A tyrosine on one helix of the target, the Holliday junction resolvase RuvC, offers its aromatic ring to an incoming binder. Beside it sits a lysine, and nearby runs a strand with backbone groups available for hydrogen bonding.

Target sequence: MKLISVDQSTSHCAVIFWQDDKPVDKKLIRTGSTHSKTKSKNVNYFPIITQQIDFVCDKLCEYVEEFQPEYFVLESPAMGAFGDAKATLLTLFRAINETLVEKTYLTKYQISSYTPTSVKAFARDYLPEEERLVNNKKRKMEKKDMVRACELTEYGFLEGLTLTTGKADYADAYFIGLKFIKDKQ

Starting minibinder, 65 residues: MKVSEYSLEEQKELLKEASRIAKEYNYKEGNMYFVEFKGEDYLAVILKGQLYMAEDPKVSELLNQ

Co-folded model of the target and the binder:
């Protein structure tokens, strides 16, 4: 099975390419605002957020055409999220789904998502048994815990990465993809 | 059109279609997916073994637990 899993973000969109239940490649899509005081060579800058979203969608379509996945899985927007961050994430989620269906061979039924809570609950089972509980309650998984779970499960996959180069974003995308693979079995 | 604006019978039909799609594509706990109904796309989600339309206020409650 060929799969693309994505932890989408306008600025740090982590993409993992899967072949036969194994990650075979990963890519990070970086965008930013032209109004940012600090610029980086590996970031694509735009004057408005809609253009950042369009760029992410165009790159994802490019990856779908190049890799030819059978399935595409991403993170659902947080329901009940607040403020402008919620609006941007919902807009990005809808734009990805609509663009993939409009511009690629993927149908709406080859594209699915998982709630953030379900992905974190799934990843917790990949920690050592003694780390899954805190004060006899299920561990509240944070970015560092997602990274550790990924490092223990897919040796070497995150090697050489930092938070700035997408380490935590790749860990989240990894468990989005692994959950999909396990759910299909 | 919002799911709450349909008749109760239409809401049941929508949930039945969402269930059929979940079975066909083997969707599991935490999956959120499209359901086409009366020419429009809706999002369904599976939470704690139950199927909901994503617009349902219960979904926000369950996700905040």
């Amino acid at each position: 099975m060929k799969l693309i899993s994505v932890d989408q973000s306008t600025s740090h969109c982590a993409v993992i390419f899967w072949q036969d239940d194994k990650p075979v490649d990963k890519k990070l899509i970086r965008t930013g605002s032209t109004h940012s005081k600090t610029k980086s060579k590996n970031v694509n800058y735009f004057p408005i957020i809609t253009q950042q979203i369009d760029f992410v969608c165009d790159k994802l379509c490019e990856y779908v055409e190049e890799f030819q996945p059978e399935y595409f899985v991403l993170e659902s927007p947080a329901m009940g999220a607040f403020g402008d961050a919620k609006a941007t994430l919902l807009t990005l989620f809808r734009a990805i789904n609509e663009t993939l269906v409009e511009k690629t061979y993927l149908t709406k039924y080859q594209i699915s998502s998982y709630t953030p809570t379900s992905v974190k609950a799934f990843a917790r089972d990949y920690l050592p048994e003694e780390e899954r509980l805190v004060n006899n309650k299920k561990r509240k998984m944070e970015k560092k815990d997602m990274v550790r779970a990924c490092e223990l499960t897919e040796y070497g996959f995150l090697e050489g990465l930092t938070l700035t180069t997408g380490k935590a974003d790749y860990a989240d995308a990894y468990f989005i993809g692994l959950k999909f693979i396990k759910d299909k079995q | 059109m919002k799911v709450s604006e349909y008749s109760l019978e239409e809401q049941k039909e929508l949930l039945k279609e969402a269930s059929r799609i979940a079975k066909e594509y083997n969707y599991k706990e935490g999956n959120m997916y499209f359901v086409e109904f009366k020419g429009e796309d809706y999002l369904a989600v599976i939470l704690k073994g139950q199927l909901y339309m994503a617009e349902d206020p219960k979904v926000s409650e369950l996700l905040n637990q």

The structures and binding effects described here may be plausible, but all are computed rather than measured. Every mutation is in the binder, and each variant is made from and compared with the parent, the best design so far.

At the start, the binder's first strand pairs with target Ser113 and Thr115, its first helix rests on target Tyr109, and the loop between them reaches target Lys179 and Asp183.

## Variant 1

Q: Binder loop residue Tyr27 lies against target Ser112 and hydrogen-bonds to the backbone of target Tyr109. Binder Glu36, on the first strand, forms a salt bridge with target Lys108. How does predicted binding shift, if at all, with Y27L and E36A?

A: It shifts downward, and the binder cannot be placed reliably. Leucine lacks the hydroxyl and alanine the charge, so either loss could matter. The starting design remains the parent.

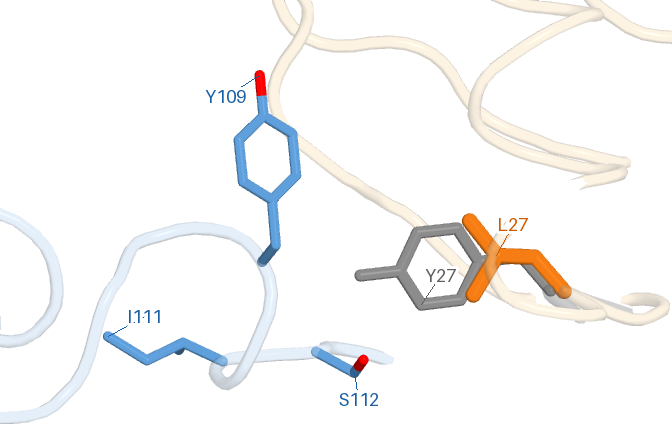
Y27L near target Tyr109, Ile111 and Ser112, with the old side chain gray, the new one orange and target residues blue. Each close-up shows one of several predicted models, with close polar atoms joined by dashes; the discussion ignores those that don't recur across predictions.

## Variant 2

Q: The binder's first-helix Tyr25 touches target Tyr109 and makes a backbone hydrogen bond to target Lys184. Its first-strand Phe34 meets target Asn97 and Lys108, and its second-helix Leu63 meets target Met79 and Thr115. What do Y25R, F34W and L63M do to predicted affinity?

A: They raise it, and this variant becomes the parent. Trp34 keeps both contacts and adds a hydrogen bond to Asn97, plausibly through its indole NH. Arg25 retains only Tyr109, and Met63 only Thr115. Binder Ile21 and Tyr27 lose their Tyr109 contacts, and binder Glu36 its salt bridge. The new bond may outweigh these losses, but no mutation is isolated here.

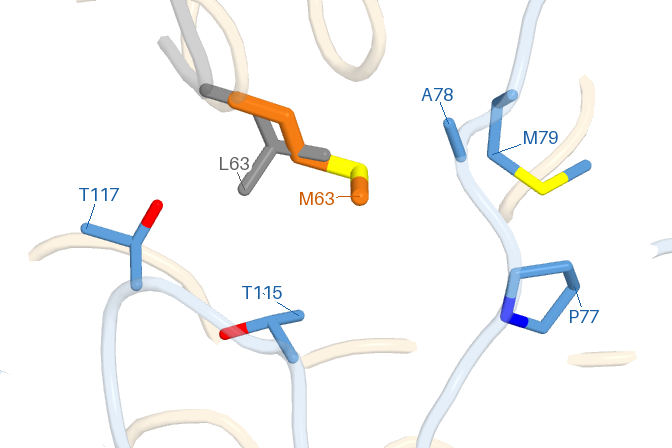
L63M beside target Ala78, Met79 and Thr115.

## Variant 3

Q: W34S replaces the ring lying against target Asn97 and Lys108, and M63I changes the side chain touching target Thr115. Is this a predicted improvement over the parent?

A: No, it is a large step backward. Ser34 touches Lys108 but loses Asn97, while Ile63 switches to target Met79. Binder Arg25 gains a hydrogen bond to the target's Tyr109 backbone, and binder Glu36 regains its salt bridge. Serine is probably too small to replace the indole, though isoleucine may also cost something.

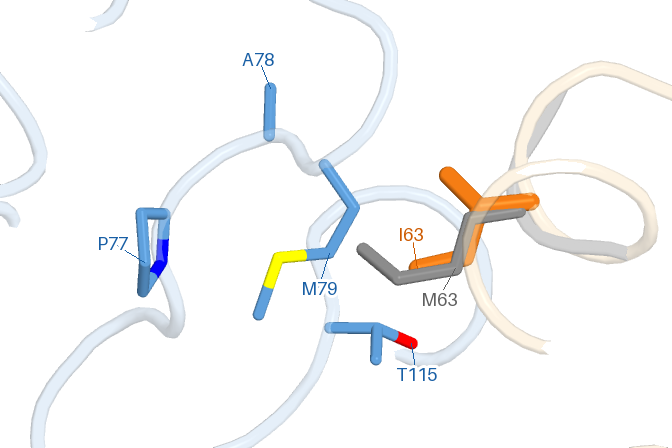
M63I beside target Ala78, Met79 and Thr115.

## Variant 4

Q: Binder Arg25 rests on target Tyr109, which binder Glu36 only grazes. Gly30, on the binder's first strand, pairs backbone to backbone with target Thr115. What is the computed binding verdict on R25V, G30L and E36I?

A: Strongly unfavorable, with no dependable model of the complex. A leucine in place of glycine may crowd the strand pairing, but the other mutations could contribute.

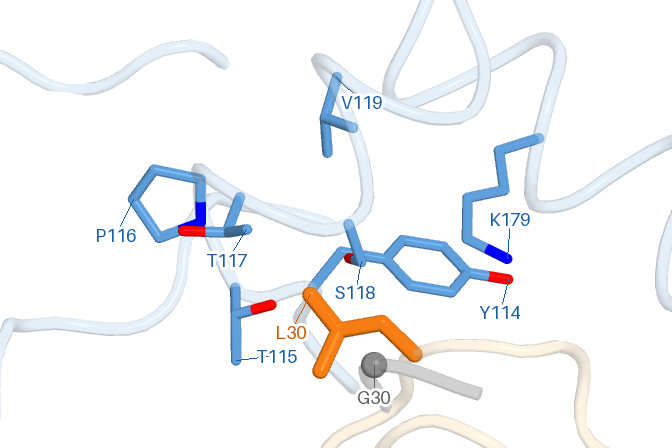
G30L, laid onto the parent's pose, near target Tyr114, Thr115, Ser118 and Lys179.

## Variant 5

Q: Binder Glu36 brushes target Tyr109, and binder Leu43, on the second strand, brushes target Phe93. Is the variant with E36A and L43A predicted to be a stronger or a weaker binder than the parent?

A: A weaker one. Ala36 still grazes Tyr109, Ala43 makes no lasting contact, and binder Tyr27 leaves target Ser112. Alanine is a poor strand former, so these mutations may loosen the sheet supporting the interface.

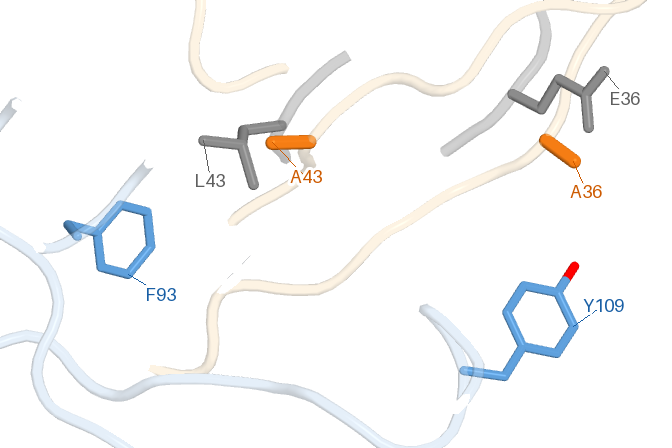
E36A and L43A with target Phe93 and Tyr109.

## Variant 6

Q: Binder loop residue Glu29 makes a backbone hydrogen bond to target Lys179. Which way, if any, does E29H move modelled binding?

A: Sharply downward, leaving no trustworthy placement. The backbone bond does not explain this, since histidine could make it too. Glutamate's negative charge may suit the nearby lysine, or its side chain may help shape the loop.

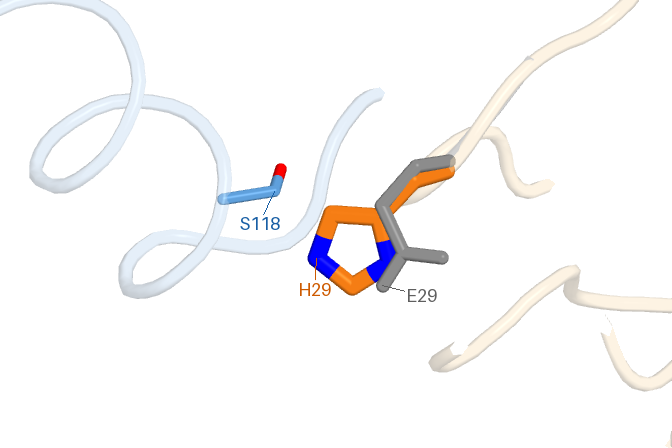
E29H near target Ser118.

## Variant 7

Q: Binder Arg25 touches target Tyr109, while binder Asp41, on the second strand, lies against target Lys108 and forms a salt bridge with it. What do R25Y and D41E do to expected affinity?

A: They lower it. Glu41 keeps both interactions, and Tyr25 touches Tyr109 while restoring the backbone bond to target Lys184. Binder Ile21 and Tyr27 also recover their Tyr109 contacts, so the contacts do not explain the decline.

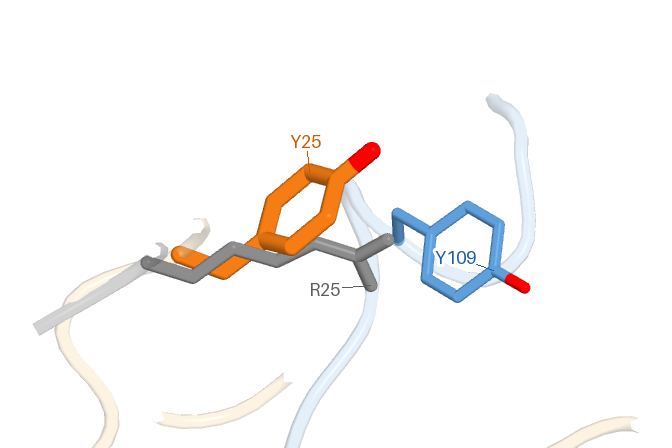
R25Y beside target Tyr109.

## Variant 8

Q: Binder Glu29 bonds through its backbone to target Lys179. Binder Met32, on the first strand, nestles against target Ser76 and Met79 while its backbone bonds to target Ser113. Do E29D and M32N improve predicted binding?

A: No, they set it far back, and no convincing bound arrangement emerges. Polar asparagine is probably a poor partner for Met79, and aspartate holds its charge on a shorter arm than glutamate. Either could be responsible.

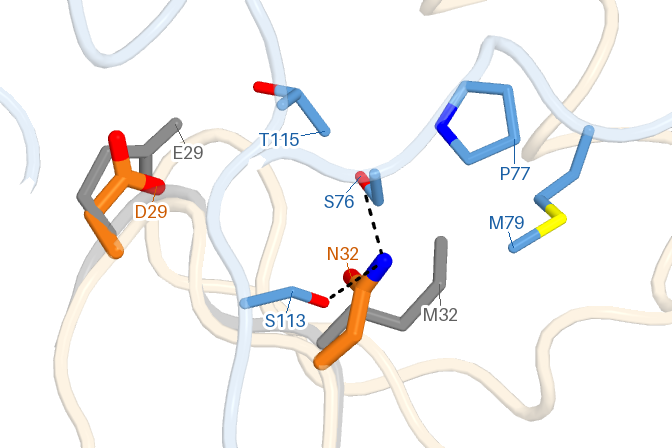
M32N and E29D with target Ser76, Met79, Ser113 and Thr115.

## Variant 9

Q: Binder Asp41 sits against target Lys108 and pairs with its charge. What is the predicted binding verdict on D41W?

A: Favorable, and this variant becomes the parent. Trp41 gives up the salt bridge but lies against both Lys108 and target Tyr109. Binder Ile21, Arg25 and Glu36 gain interactions with Tyr109, although binder Asn26 loses its hydrogen bond to the target's Asp183 backbone. Covering the lysine's hydrocarbon stem and the tyrosine ring is probably worth more than the charge pair.

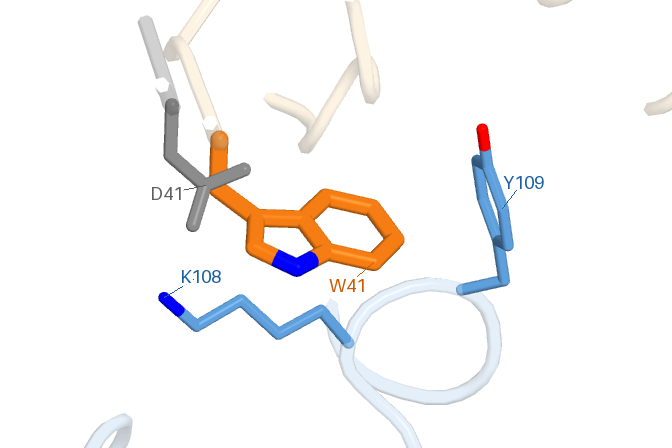
D41W beside target Lys108 and Tyr109.

## Variant 10

Q: Binder loop residue Lys28 leans on target Asp183, and binder Trp41 covers target Lys108 and Tyr109. Do K28L and W41A give a stronger or a weaker predicted binder?

A: A much weaker one, whose position on the target is uncertain. Alanine cannot cover what the indole does, and leucine removes a positive charge near an aspartate. Both losses may count.

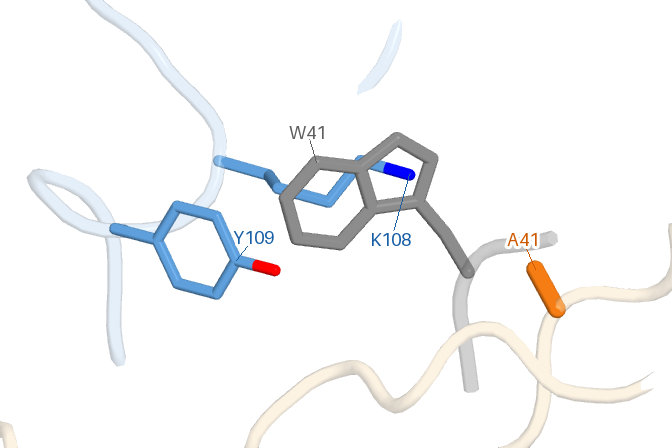
W41A beside target Lys108 and Tyr109.

## Variant 11

Q: Binder Tyr6 sits in a loop without lasting target contact. Binder Arg25 touches target Tyr109 and hydrogen-bonds to its backbone. How does computed binding shift with Y6F and R25F?

A: It shifts upward, and both mutations carry forward. Phe25 stays against Tyr109, trading that hydrogen bond for a backbone bond to target Lys184. Binder Met32 gains a backbone bond to target Ser113. Ring-to-ring contact may help, but Y6F is not tested separately, and the similar Tyr25 appears in the unfavorable Variant 7.

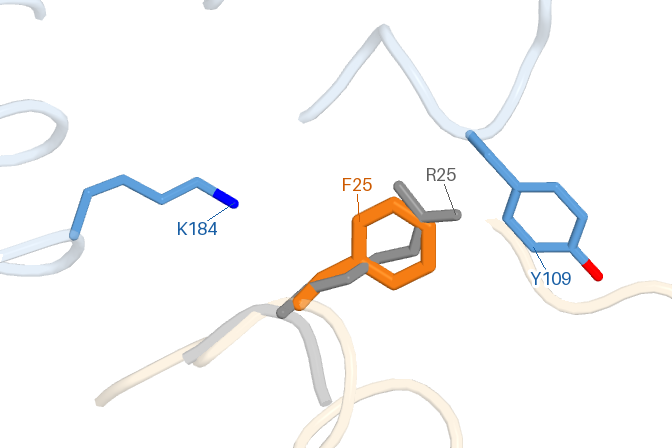
R25F with target Tyr109 and Lys184.

## Variant 12

Q: In this parent, binder loop residue Asn26 again bonds to the backbone of target Asp183, which binder Lys28 also touches. The binder's second-helix Asn64 grazes target Lys86. What do N26K, K28E and N64K do to predicted affinity?

A: They lower it greatly. Lys26 only skims Asp183 and target Lys184, Glu28 stays against Asp183, and Lys64 has no steady partner. Binder Glu36 loses its backbone bond to target Tyr109. The lost bonds and repulsion between Glu28 and Asp183 are plausible causes.

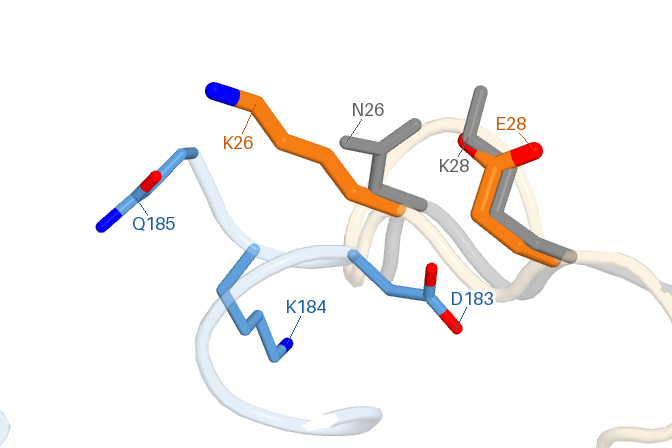
K28E and N26K near target Asp183, Lys184 and Gln185.

## Variant 13

Q: Binder Trp34 engages target Asn97 and Lys108, and its strand neighbor Val35 brushes target Tyr109. The binder's second-helix Ser60 hydrogen-bonds to the backbone of target Met79. Are W34E, V35I and S60W together a predicted improvement?

A: No, they are a major step backward, with no reliable docking. Glutamate lacks the indole's broad surface, and tryptophan may be too bulky for the serine's place, but the effects cannot be separated.

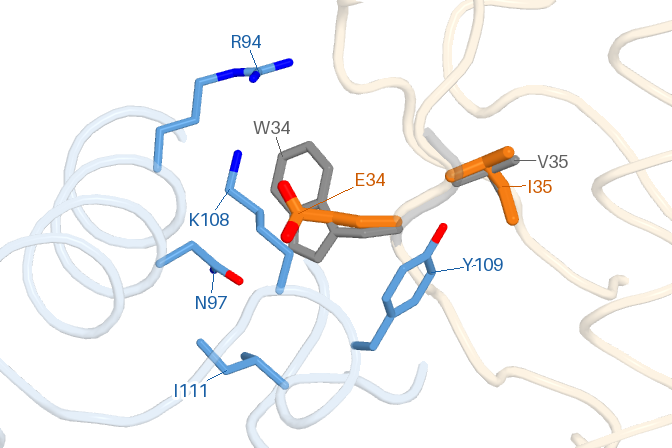
W34E and V35I, laid onto the parent's pose, near target Asn97, Lys108 and Tyr109.

## Variant 14

Q: Binder Tyr27 rests on target Ser112, while binder Trp34 bonds to target Asn97 and touches target Lys108. What is the modelled binding verdict on Y27F and W34H?

A: Very unfavorable, and the bound arrangement is unresolved. Histidine offers a ring NH but may lack the indole's reach and surface. The missing tyrosine hydroxyl could also matter.

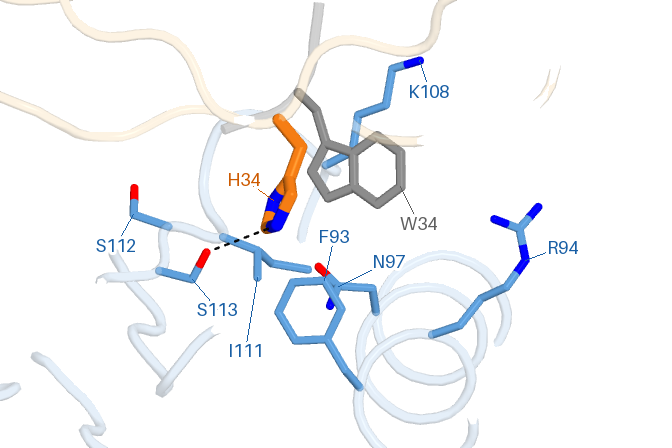
W34H among target Phe93, Asn97, Lys108 and Ile111.

## Variant 15

Q: W34F alone changes the ring that touches target Asn97 and Lys108 and hydrogen-bonds to the former. Is the variant expected to bind more strongly or more weakly than the parent?

A: Far more weakly. Phe34 touches both residues but cannot donate the hydrogen bond. This isolates the value of Trp34, which likely comes from its indole NH, its larger ring, or both.

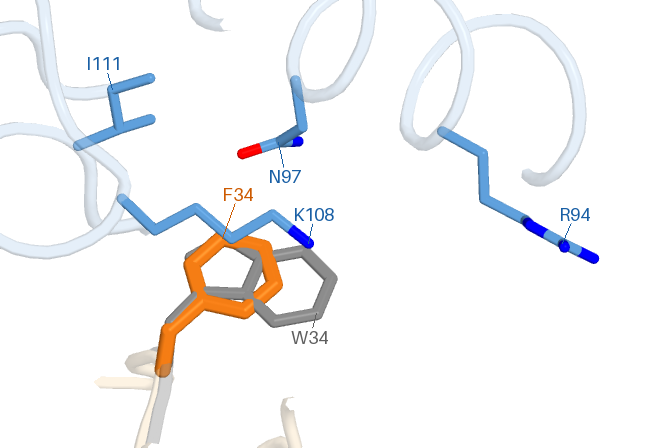
W34F among target Arg94, Asn97, Lys108 and Ile111.

## Variant 16

Q: Binder Glu29 and Glu36 make backbone bonds to target Lys179 and Tyr109, respectively, and binder Val35 grazes that tyrosine. How does predicted binding move with E29K, V35L and E36Q?

A: Steeply downward, and the binder changes position. Lys29 and Leu35 have no steady contacts, and Gln36 only brushes Tyr109. Binder Asn26 newly bonds to target Lys184, and binder Tyr27 reaches target Tyr109 and Phe180. However, binder Gly30 loses its bond to target Thr115, and binder Met32 loses target Ser76 and a bond to target Ser113. Disrupted strand pairing is a likely cost, perhaps prompted by placing lysine near Lys179.

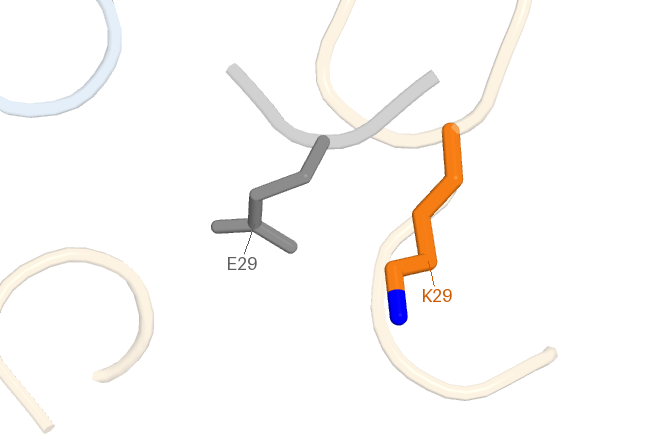
E29K, with no target residue close enough to be drawn.

## Variant 17

Q: Binder strand residues Val35 and Leu43 lightly touch target Tyr109 and Phe93, respectively. What do V35T and L43I do to computed affinity?

A: They lower it substantially. Both light contacts persist, while binder Met32 loses a backbone bond to target Ser113. The contacts explain little of so large a drop; altered packing within the binder is one possibility.

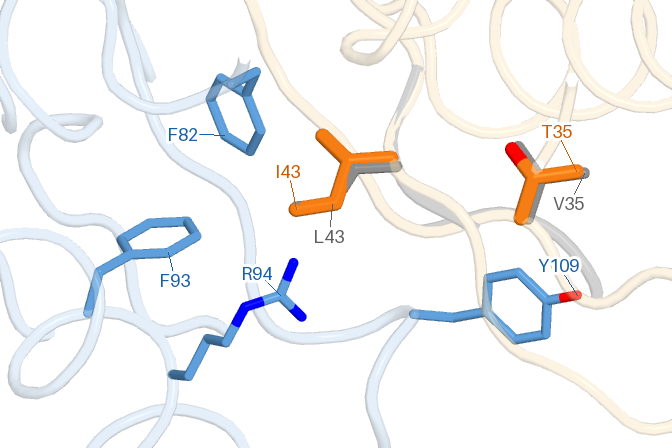
L43I and V35T with target Phe82, Phe93, Arg94 and Tyr109.

## What the target wants

The best design is Variant 11, predicted to bind far better than the start, from which it differs by Y6F, Y25F, F34W, D41W and L63M.

Final sequence: MKVSEFSLEEQKELLKEASRIAKEFNYKEGNMYWVEFKGEWYLAVILKGQLYMAEDPKVSELMNQ

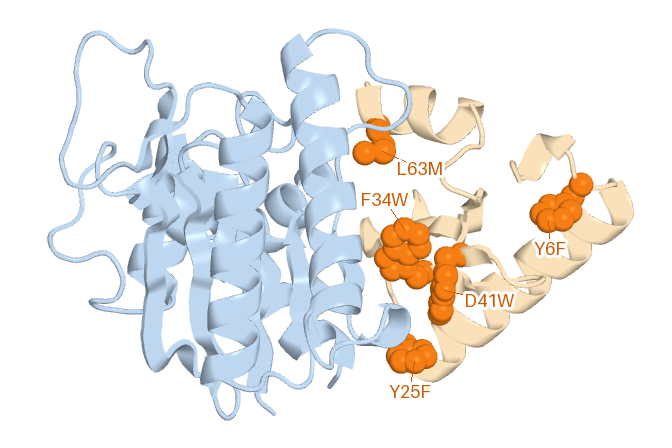
The whole final complex, with the target pale blue, the binder pale orange and side chains that differ from the start as orange spheres.

The predictions most clearly favor two binder tryptophans, each supported by a single mutation. Trp34 combines a broad ring with a hydrogen bond to target Asn97, and Trp41 covers target Lys108 and Tyr109. Binder Ile21 and Phe25 add nonpolar contact with that tyrosine, though their separate contributions are untested.

The favored designs also keep binder Gly30 and Met32 paired with target Thr115 and Ser113. Around target Met79, the final binder places nonpolar Met32, Ala54, Val59 and Met63, with the small Ser60 supplying a hydrogen bond. In the binder's loop, the predictions favor Glu29 near target Lys179 and, on less direct evidence, Asn26 and Lys28 near target Asp183 and Tyr27 against target Ser112.

The same predictions argue against smaller residues at binder positions 34 and 41, and against replacing Glu29. On the evidence of combined mutations, they also discourage bulk at binder positions 30 and 60, a polar side chain at 32, a negative charge at 28, and even conservative changes to Val35 and Leu43, which hardly touch the target but may hold the binding strand in shape.